User: The site on the Plasmid maintenance system killer protein combines a strand offering backbone hydrogen bonds, nonpolar side chains, and helices bearing charged groups. How can a nanobody cover the greasy parts while satisfying the polar ones?

Target sequence: MVVTFGEAYLRDLYEKGKTDAKKHRYQPDVIRRYQKCIDFLLDAKKVEELLLINSLNYEMLKGDKAGISSVRVNNKYRVEFTVRDSIEEPIVTVCNIIELSNHYK

Starting nanobody: QVQLVESGGGMVQPGGSLRLSCAASGFTVSRFLMSWVRRAPGKGPEWVSTINGRRGTTSYADSVKGRFTISRDNAKNTLYLQMNSLKPEDTALYYCTAIPQVKLDSEGDPKEYWGQGTQVTVSS

Structure prediction before any mutation:
């Protein structure tokens, strides 16, 4: 699938393993696991394949986050993203990364 | 500027083999979703094969599975399609296509790039 990043820090964490300092500091293990999550999205042909990877714990969020998808990074963090298909052919699935979220407090 | 230049097409007898090449410039092939698409006379485009992402995961249309092999050479920045056991129905203009697999959302939607195509003709 194709991955887009909603913010530059999300791309920098994936491509560089680091980002601008203070607001988005993460432990190195979190960054490494984040990068693995993105690699799983890139390797998958469609979102349903993520269900086959138990460690990702793929789910669609509910309530005020309805329409947002999630995969697990660790006990504290998840990657939140939206999913769409491209409008024009060839049809490709696009995952837009919106947050590396600390929602498991 | 992204450019894609296909080559290696030609005329071949049924059961023959050809190897298509796609020389890429302006980007790194391993950072793009690379595909082969073909257009037979009087028909719309038909997807043939894709090689994905950094890990190079491949996929094939059922009509070519087991006969065609997609590959790439990152050092030469080149995509290949090895075509074996060619049939008359494989006759088409073969295109190389590329879509960025990673980018910022603010930079707009992923743009698909097309080469000019290379003709493959399978005739007895």
């Amino acid at each position: 699938m194709v991955v887009t990043f909603g913010e530059a820090y999300l791309r920098d964490l994936y491509e560089k393993g680091k980002t601008d300092a203070k607001k988005h500091r993460y432990q190195p293990d979190v960054i490494r696991r984040y990068q693995k999550c993105i690699d799983f999205l890139l390797d998958a042909k469609k979102v349903e394949e993520l269900l086959l990877i138990n460690s990702l714990n793929y789910e669609m969020l509910k309530g005020d986050k309805a329409g947002i998808s999630s995969v697990r990074v660790n006990n504290k963090y998840r990657v939140e993203f939206t999913v769409r298909d491209s409008i024009e052919e060839p049809i490709v699935t696009v995952c837009n990364i919106i947050e590396l979220s600390n929602h498991y407090k | 500027q992204v450019q894609l230049v296909e080559s290696g097409g030609g005329m071949v007898q049924p059961g023959g083999s050809l190897r298509l090449s796609c020389a890429a410039s302006g980007f790194t092939v391993s950072r793009f979703l690379m595909s082969w698409v073909r257009r037979a006379p009087g028909k719309g485009p038909e997807w043939v094969s894709t090689i994905n992402g950094r890990r190079g995961t491949t996929s094939y249309a059922d009509s070519v599975k087991g006969r065609f092999t997609i590959s790439r050479d990152n050092a030469k920045n080149t995509l290949y399609l090895q075509m074996n056991s060619l049939k008359p129905e494989d006759t088409a203009l073969y295109y190389c296509t590329a879509i960025p697999q990673v980018k910022l959302d603010s930079e707009g939607d992923p743009k698909e790039y097309w080469g000019q195509g290379t003709q493959v003709t399978v005739s007895s």

Advisor: All structures and binding outcomes here are computed, and none comes from an assay. Numbering runs sequentially along each chain, without an antibody scheme.

In the starting model, the binder's CDR3 loop pairs with the target's strand, with Gln101, Lys103 and Asp105 making backbone hydrogen bonds to target Val3 and Phe5. Binder Arg31, Arg55 and Asp109 form salt bridges with target Glu15, Asp43 and Arg84, respectively. Each mutant is made from and compared with the template, meaning the best design so far.

User: Can I order p.Leu104Gln without worrying about losing binding?

Advisor: Yes, predicted binding holds steady. This CDR3 leucine rests against target Phe5 and Arg11, while glutamine keeps only Arg11. Elsewhere, binder Asp105 loses its backbone bond to target Phe5, and binder Arg54 gains a salt bridge to target Asp43, perhaps in compensation. The template stays.

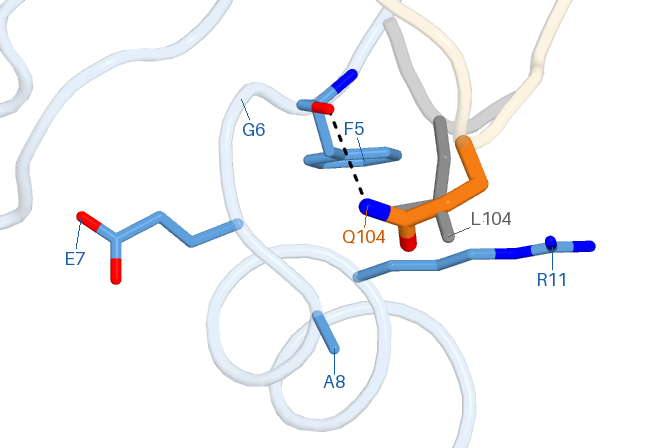
Binder p.Leu104Gln near target Phe5 and Arg11, with the old side chain gray, the new one orange and target residues blue. Dashes in these pictures mark polar contacts in a single prediction; a bond that most other predictions lack is treated as absent in the text.

User: How should p.Leu104Glu rank against the template?

Advisor: Level with it in predicted binding, so it is not adopted. Glutamate leaves target Phe5 and only grazes target Arg11, forming no salt bridge despite the opposite charges. Leucine's packing here appears dispensable.

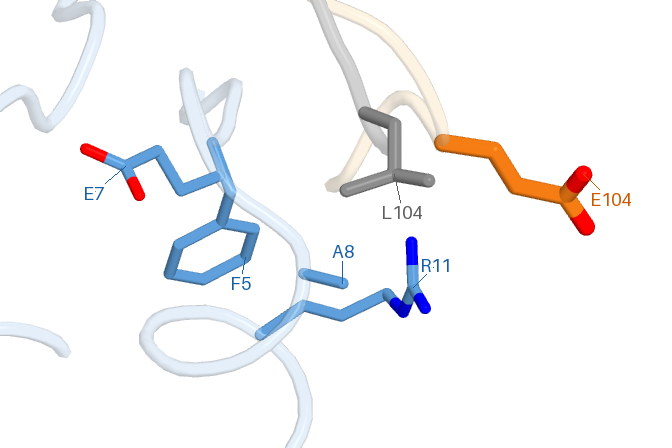
Binder p.Leu104Glu with target Phe5, Glu7, Ala8 and Arg11.

User: Does the p.Asp105Pro mutant hold the target more tightly?

Advisor: Seemingly not; its predicted grip loosens, and aspartate stays. Binder Asp105 bonds to the backbone of target Phe5 and touches target Asn96. Proline lacks an amide hydrogen and could disrupt that pairing, though the mutant has no reliable model to confirm this.

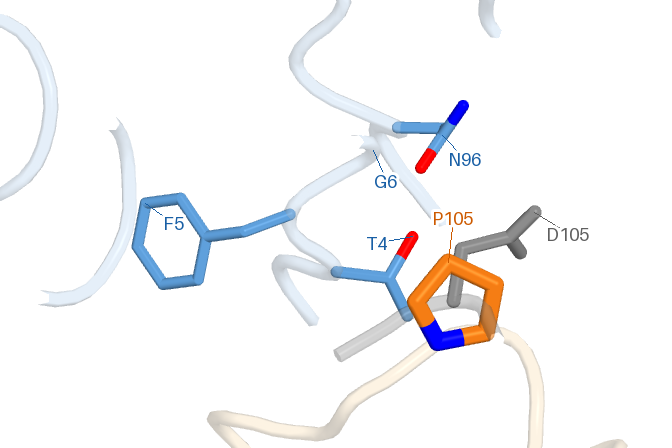
Binder p.Asp105Pro with target Thr4, Phe5, Gly6 and Asn96.

User: After p.Val102Ile, does binding go down?

Advisor: No, it is predicted to stay level. The CDR3 valine contacts target Phe5 and Leu42, and isoleucine also reaches target Tyr14. One extra carbon apparently adds too little to matter, and the template is unchanged.

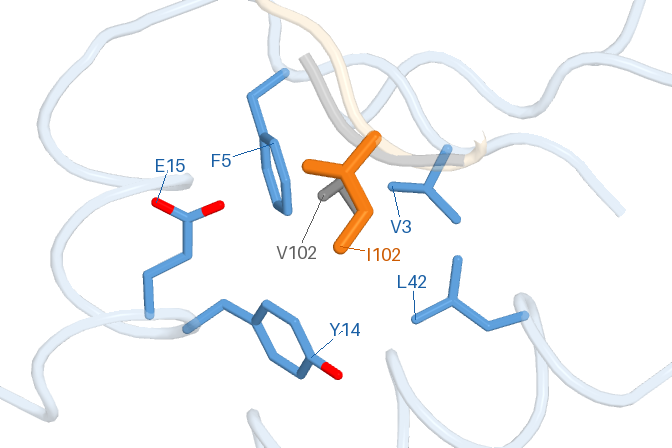
Binder p.Val102Ile among target Phe5, Tyr14 and Leu42.

User: Is the mutant with p.Thr57Asn, p.Leu104Val and p.Asp109Gln worse at binding than the template?

Advisor: Yes, it is predicted to be worse and is set aside. In the template, binder Thr57 brushes target Asp43, binder Leu104 meets target Phe5 and Arg11, and binder Asp109 pairs with target Arg84. The mutant cannot be placed with confidence, so neither its contacts nor the responsible mutation can be identified.

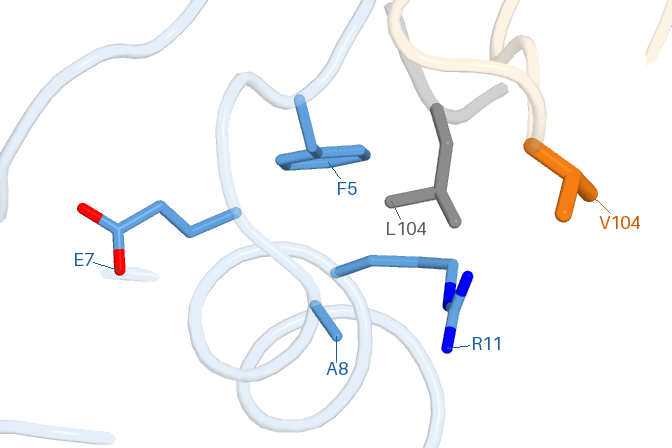
Binder p.Leu104Val beside target Phe5 and Arg11.

User: Can I order p.Val102Tyr without risking binding?

Advisor: Yes, binding is expected to improve, and this becomes the template. Where valine touches target Phe5 and Leu42, tyrosine lies against target Val3, Phe5, Tyr14 and Glu15 and hydrogen bonds to that glutamate. Its ring probably fills the nonpolar space better while its hydroxyl suits the charged edge, a combination isoleucine cannot offer.

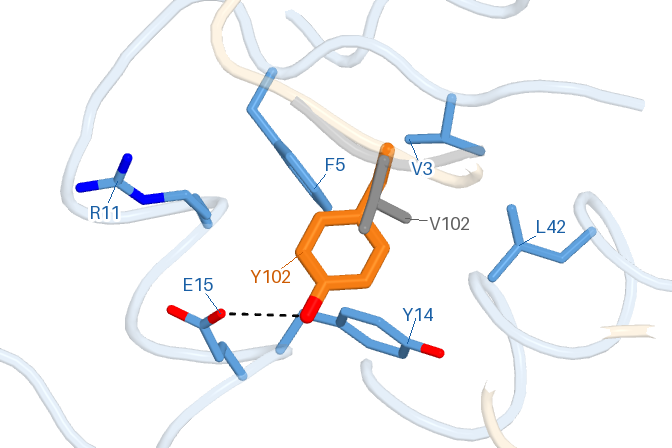
Binder p.Val102Tyr among target Val3, Phe5, Tyr14 and Glu15.

User: Where does p.Ile99Leu rank?

Advisor: Level with the template, by prediction. The CDR3 isoleucine touches target Val92, and leucine adds target Val2. These similarly sized nonpolar side chains seem interchangeable, and the binder keeps Ile99.

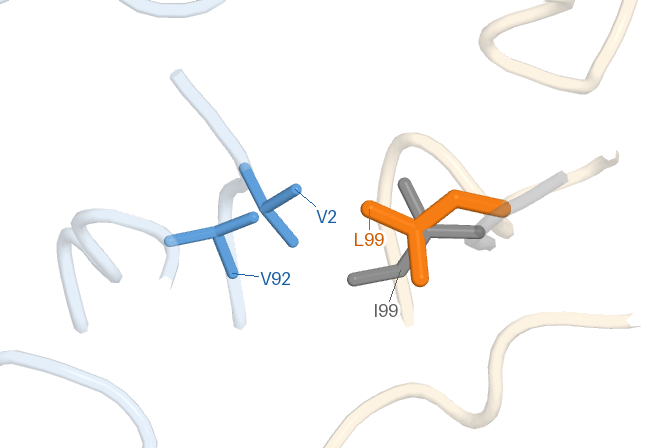
Binder p.Ile99Leu with target Val2 and Val92.

User: Do p.Arg55Lys and p.Thr57Arg together tighten the hold?

Advisor: Seemingly not; the modelled grip stays similar. In CDR2, Lys55 gives up arginine's salt bridge to target Asp43. Binder Arg57 keeps threonine's contact with that aspartate, bonds to its backbone and forms a salt bridge with target Glu49. Gain and loss may cancel, and neither mutation is kept.

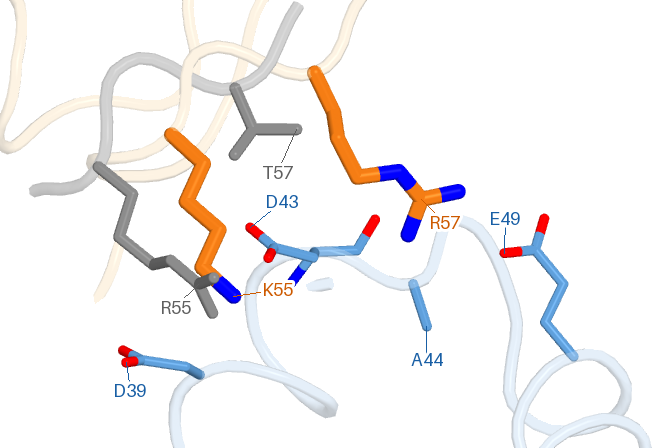
Binder p.Arg55Lys and p.Thr57Arg near target Asp43 and Glu49.

User: Does binding fall after p.Asn52Met?

Advisor: No, predicted binding rises greatly instead, making this the template. The CDR2 asparagine only skims target Leu42 and Asp43, whereas methionine settles against target Lys45, plausibly along the hydrocarbon part of its side chain. Binder Arg54 and Thr57 also gain hydrogen bonds to target Asp43, suggesting that the whole loop sits better.

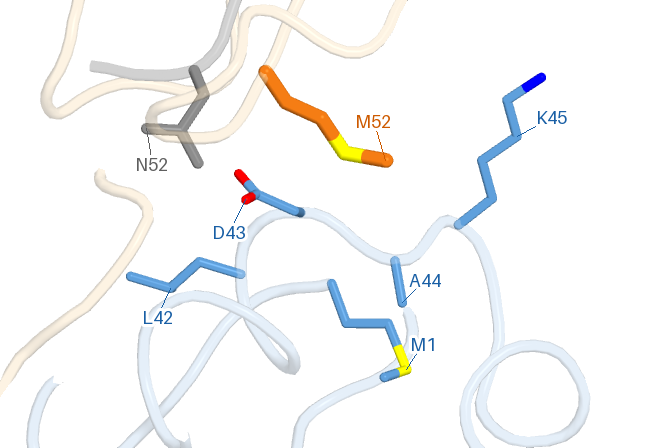
Binder p.Asn52Met with target Leu42, Asp43 and Lys45.

User: Is p.Pro100Tyr worse than the template?

Advisor: Yes, its computed binding is far worse, so proline stays. Either CDR3 residue hardly meets target Val2, and tyrosine also grazes target Glu15. Binder Thr58 and Ser59 lose contact with target Lys45. The local contacts explain little, though proline may help shape the loop.

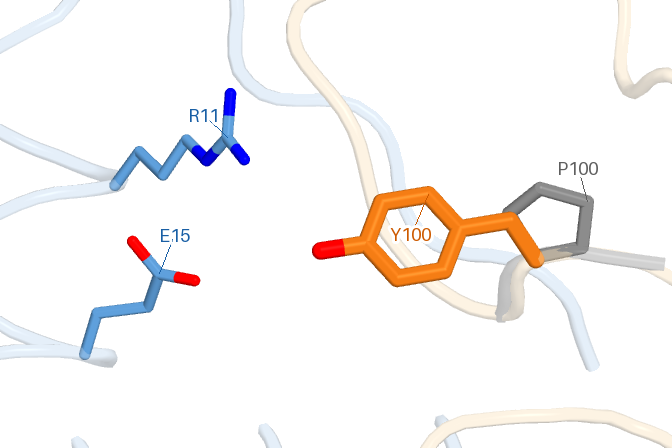
Binder p.Pro100Tyr with target Arg11 and Glu15.

User: Can I order p.Arg55Ser with p.Leu104Tyr and expect to keep binding?

Advisor: No, predicted binding drops sharply, and the template stands. Binder Ser55 hydrogen bonds to target Asp43 but lacks arginine's salt bridge and packing there. Binder Tyr104 retains target Ala8 and Arg11 while losing target Phe5. Neighbouring CDR2 bonds also disappear, so that loop may loosen, but either mutation could be responsible.

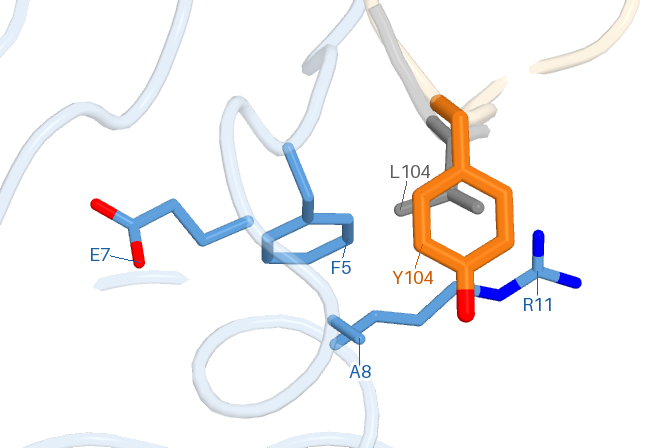
Binder p.Leu104Tyr beside target Phe5, Ala8 and Arg11.

User: How does p.Arg31Tyr with p.Thr57Lys rank?

Advisor: Far below the template in predicted binding, so both are dropped. In CDR1, Arg31 brushes target Glu15, while tyrosine finds no lasting partner. Binder Lys57 gains a salt bridge to target Glu49, but binder positions 52 and 57 both lose their packing against target Lys45. That trade may be costly, although neither mutation is tested alone.

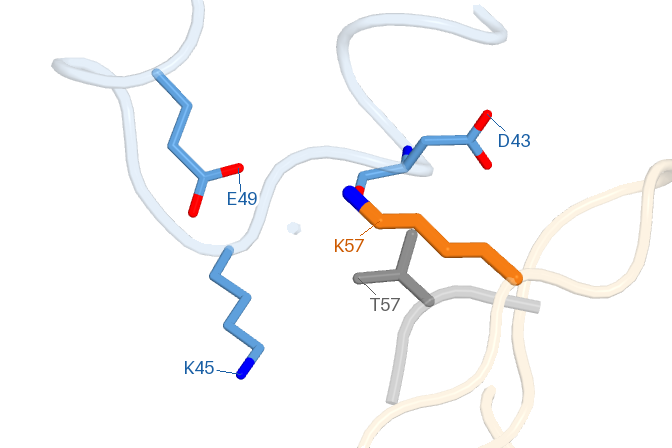
Binder p.Thr57Lys with target Asp43, Lys45 and Glu49.

User: Does the mutant with p.Arg54Pro and p.Lys103Gln hold on more tightly?

Advisor: Seemingly yes, according to the prediction, and it becomes the template. Binder Pro54 trades a salt bridge to target Asp39 and a backbone bond to target Asp43 for packing against target Asp39 and Leu42. Binder Gln103 preserves lysine's backbone bonds to target Val3 and Phe5. Proline may steady CDR2, but the credit belongs to the pair.

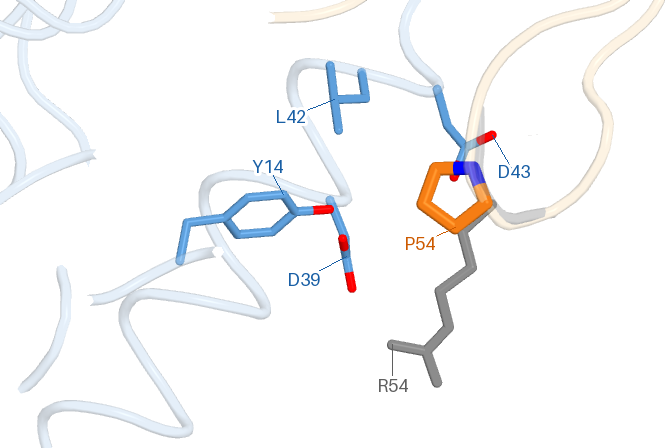
Binder p.Arg54Pro near target Asp39, Leu42 and Asp43.

User: With p.Pro54Arg, p.Arg55Ala and p.Tyr102Val, does binding go down?

Advisor: Yes, it is computed to go down, and none is kept. Binder Arg54 exchanges proline's packing for a backbone bond to target Asp43, and binder Ala55 loses the salt bridge to that residue. Binder Val102 gives up target Val3, Tyr14 and Glu15, which probably contributes, given the earlier direct comparison with tyrosine.

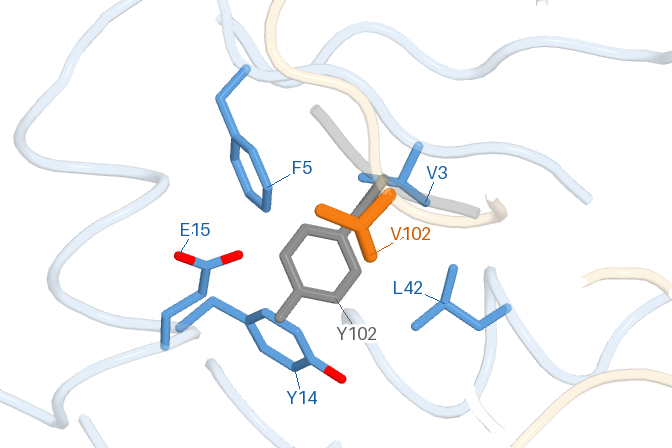
Binder p.Tyr102Val among target Phe5, Tyr14, Glu15 and Leu42.

User: Is p.Gly56Lys with p.Gln101Phe worse than the template?

Advisor: Yes, far worse in predicted binding, so the template stays. Binder Gly56 scarcely touches target Asp43, but binder Gln101 hydrogen bonds to the backbones of target Met1, Val3 and Leu42. Phenylalanine's side chain cannot make such bonds, and replacing glycine may strain CDR2. With no trustworthy structure for the mutant, both explanations are tentative.

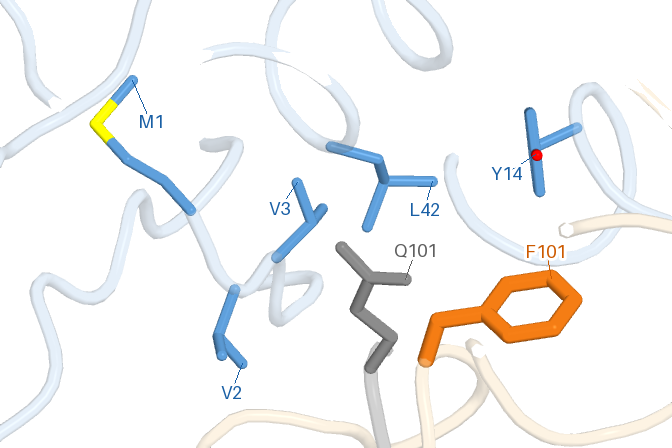
Binder p.Gln101Phe with target Met1, Val3 and Leu42.

User: Can I order p.Gly53Ala, p.Tyr102Val and p.Asp109Ser together without losing binding?

Advisor: No, a large drop is predicted, and none carries forward. Binder Ala53, like glycine, makes only glancing contact. Binder Val102 again lacks the bond to target Glu15, and binder Ser109 loses aspartate's contacts with target Arg84, Ser86 and Ile87. Removing tyrosine likely hurts, while the share of the other mutations is unresolved.

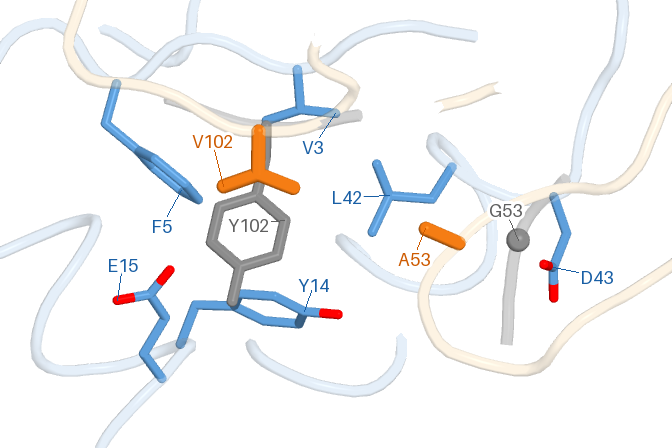
Binder p.Tyr102Val and p.Gly53Ala with target Phe5, Glu15, Leu42 and Asp43.

User: How should the combination of p.Gly53Leu, p.Pro100Ala and p.Asp105Ile rank?

Advisor: Far below the template, by prediction, so it is set aside. Binder positions 53 and 100 still hardly touch the target, while binder Ile105 keeps the backbone bond to target Phe5 and adds packing. However, binder Thr57 and Thr58 lose hydrogen bonds to target Asp43 and Lys45. Replacing glycine and proline may distort the loops, though no single cause is isolated.

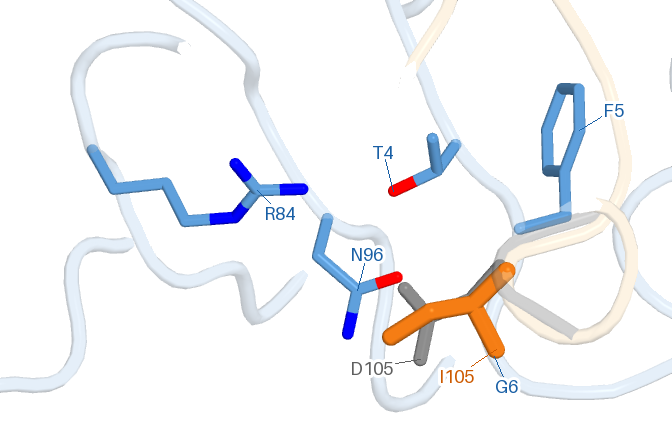
Binder p.Asp105Ile near target Phe5, Gly6 and Asn96.

User: Does p.Gln101Asn grip the target more tightly?

Advisor: Seemingly not; its modelled grip loosens greatly, and glutamine stays. Binder Gln101 bonds to target Met1, Val3 and Leu42, whereas asparagine holds no stable contact. The same amide on a chain one carbon shorter does not substitute, which suggests that reach is critical.

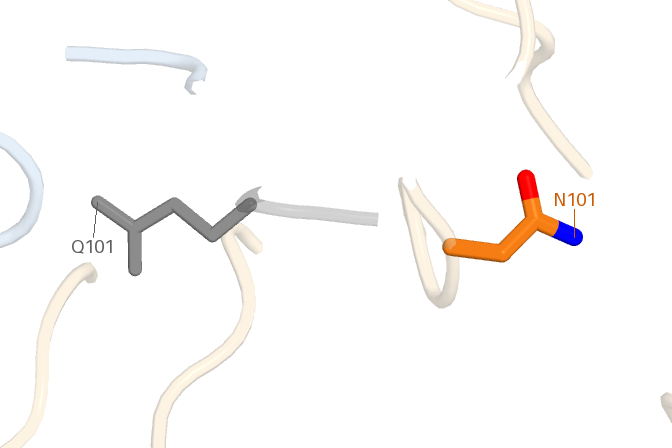
Binder p.Gln101Asn, with the old binder laid onto the new pose and no target residue close enough to draw.

User: After p.Asp105Ser, p.Asp109Pro and p.Glu112Val, does binding decline?

Advisor: No, predicted binding goes up instead, and all three enter the template. Binder Ser105 loses target Asn96 but adds a second hydrogen bond to the backbone of target Phe5. Binder Pro109 gives up aspartate's contacts, including the salt bridge to target Arg84, and binder Val112 touches target Pro90 as glutamate does.

Binder Leu33, Pro45 and Thr97 gain contacts with target Val92, Glu89 and Pro90, respectively. A closer fit to that target loop may outweigh the lost salt bridge, but the mutations' effects cannot be separated.

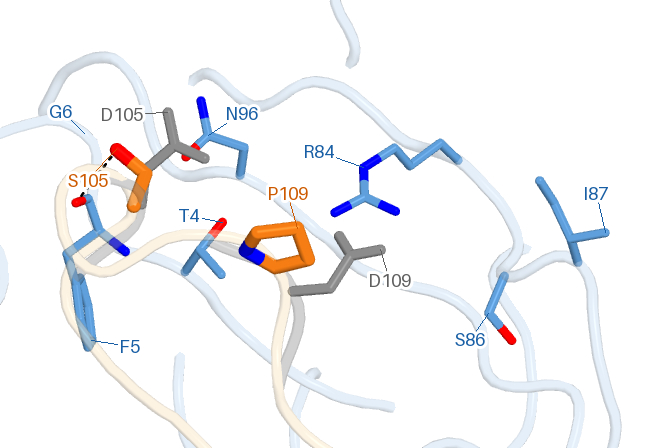
Binder p.Asp105Ser and p.Asp109Pro with target Phe5, Arg84 and Asn96.

User: Which design ranks best overall?

Advisor: That latest template, whose predicted binding is far better than the start's and whose interface is modelled with confidence. It carries p.Asn52Met, p.Arg54Pro, p.Val102Tyr, p.Lys103Gln, p.Asp105Ser, p.Asp109Pro and p.Glu112Val.

Final sequence: QVQLVESGGGMVQPGGSLRLSCAASGFTVSRFLMSWVRRAPGKGPEWVSTIMGPRGTTSYADSVKGRFTISRDNAKNTLYLQMNSLKPEDTALYYCTAIPQYQLSSEGPPKVYWGQGTQVTVSS

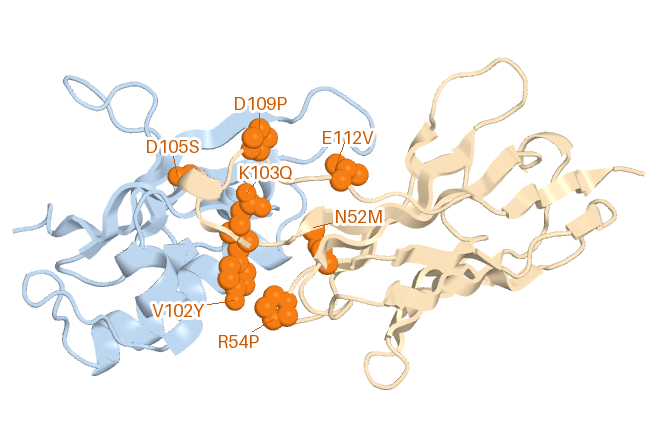
The whole final complex, with the target pale blue, the binder pale orange and side chains that differ from the start as orange spheres.

User: What does this target want from a binder?

Advisor: The predictions favor a CDR3 whose backbone pairs with target Val3 and Phe5 through binder positions 101, 103 and 105. Along that stretch, they favor glutamine's long amide at 101 and tyrosine at 102, which covers nonpolar surface and bonds to target Glu15.

In CDR2, they favor methionine at 52 against target Lys45. Evidence from combined mutations also supports binder Pro54 against target Leu42, binder Arg55 and Thr57 around target Asp43, and packing against the target loop around Pro90. Binder position 104 tolerates glutamine or glutamate, position 99 accepts leucine, and the salt bridge from 109 appears optional.

The predictions argue against shortening binder Gln101, placing proline at 105 or replacing Pro100 with tyrosine. More tentatively, they disfavor changes that pull CDR2 away from target Asp43 and Lys45, even when the mutated residue gains contacts of its own.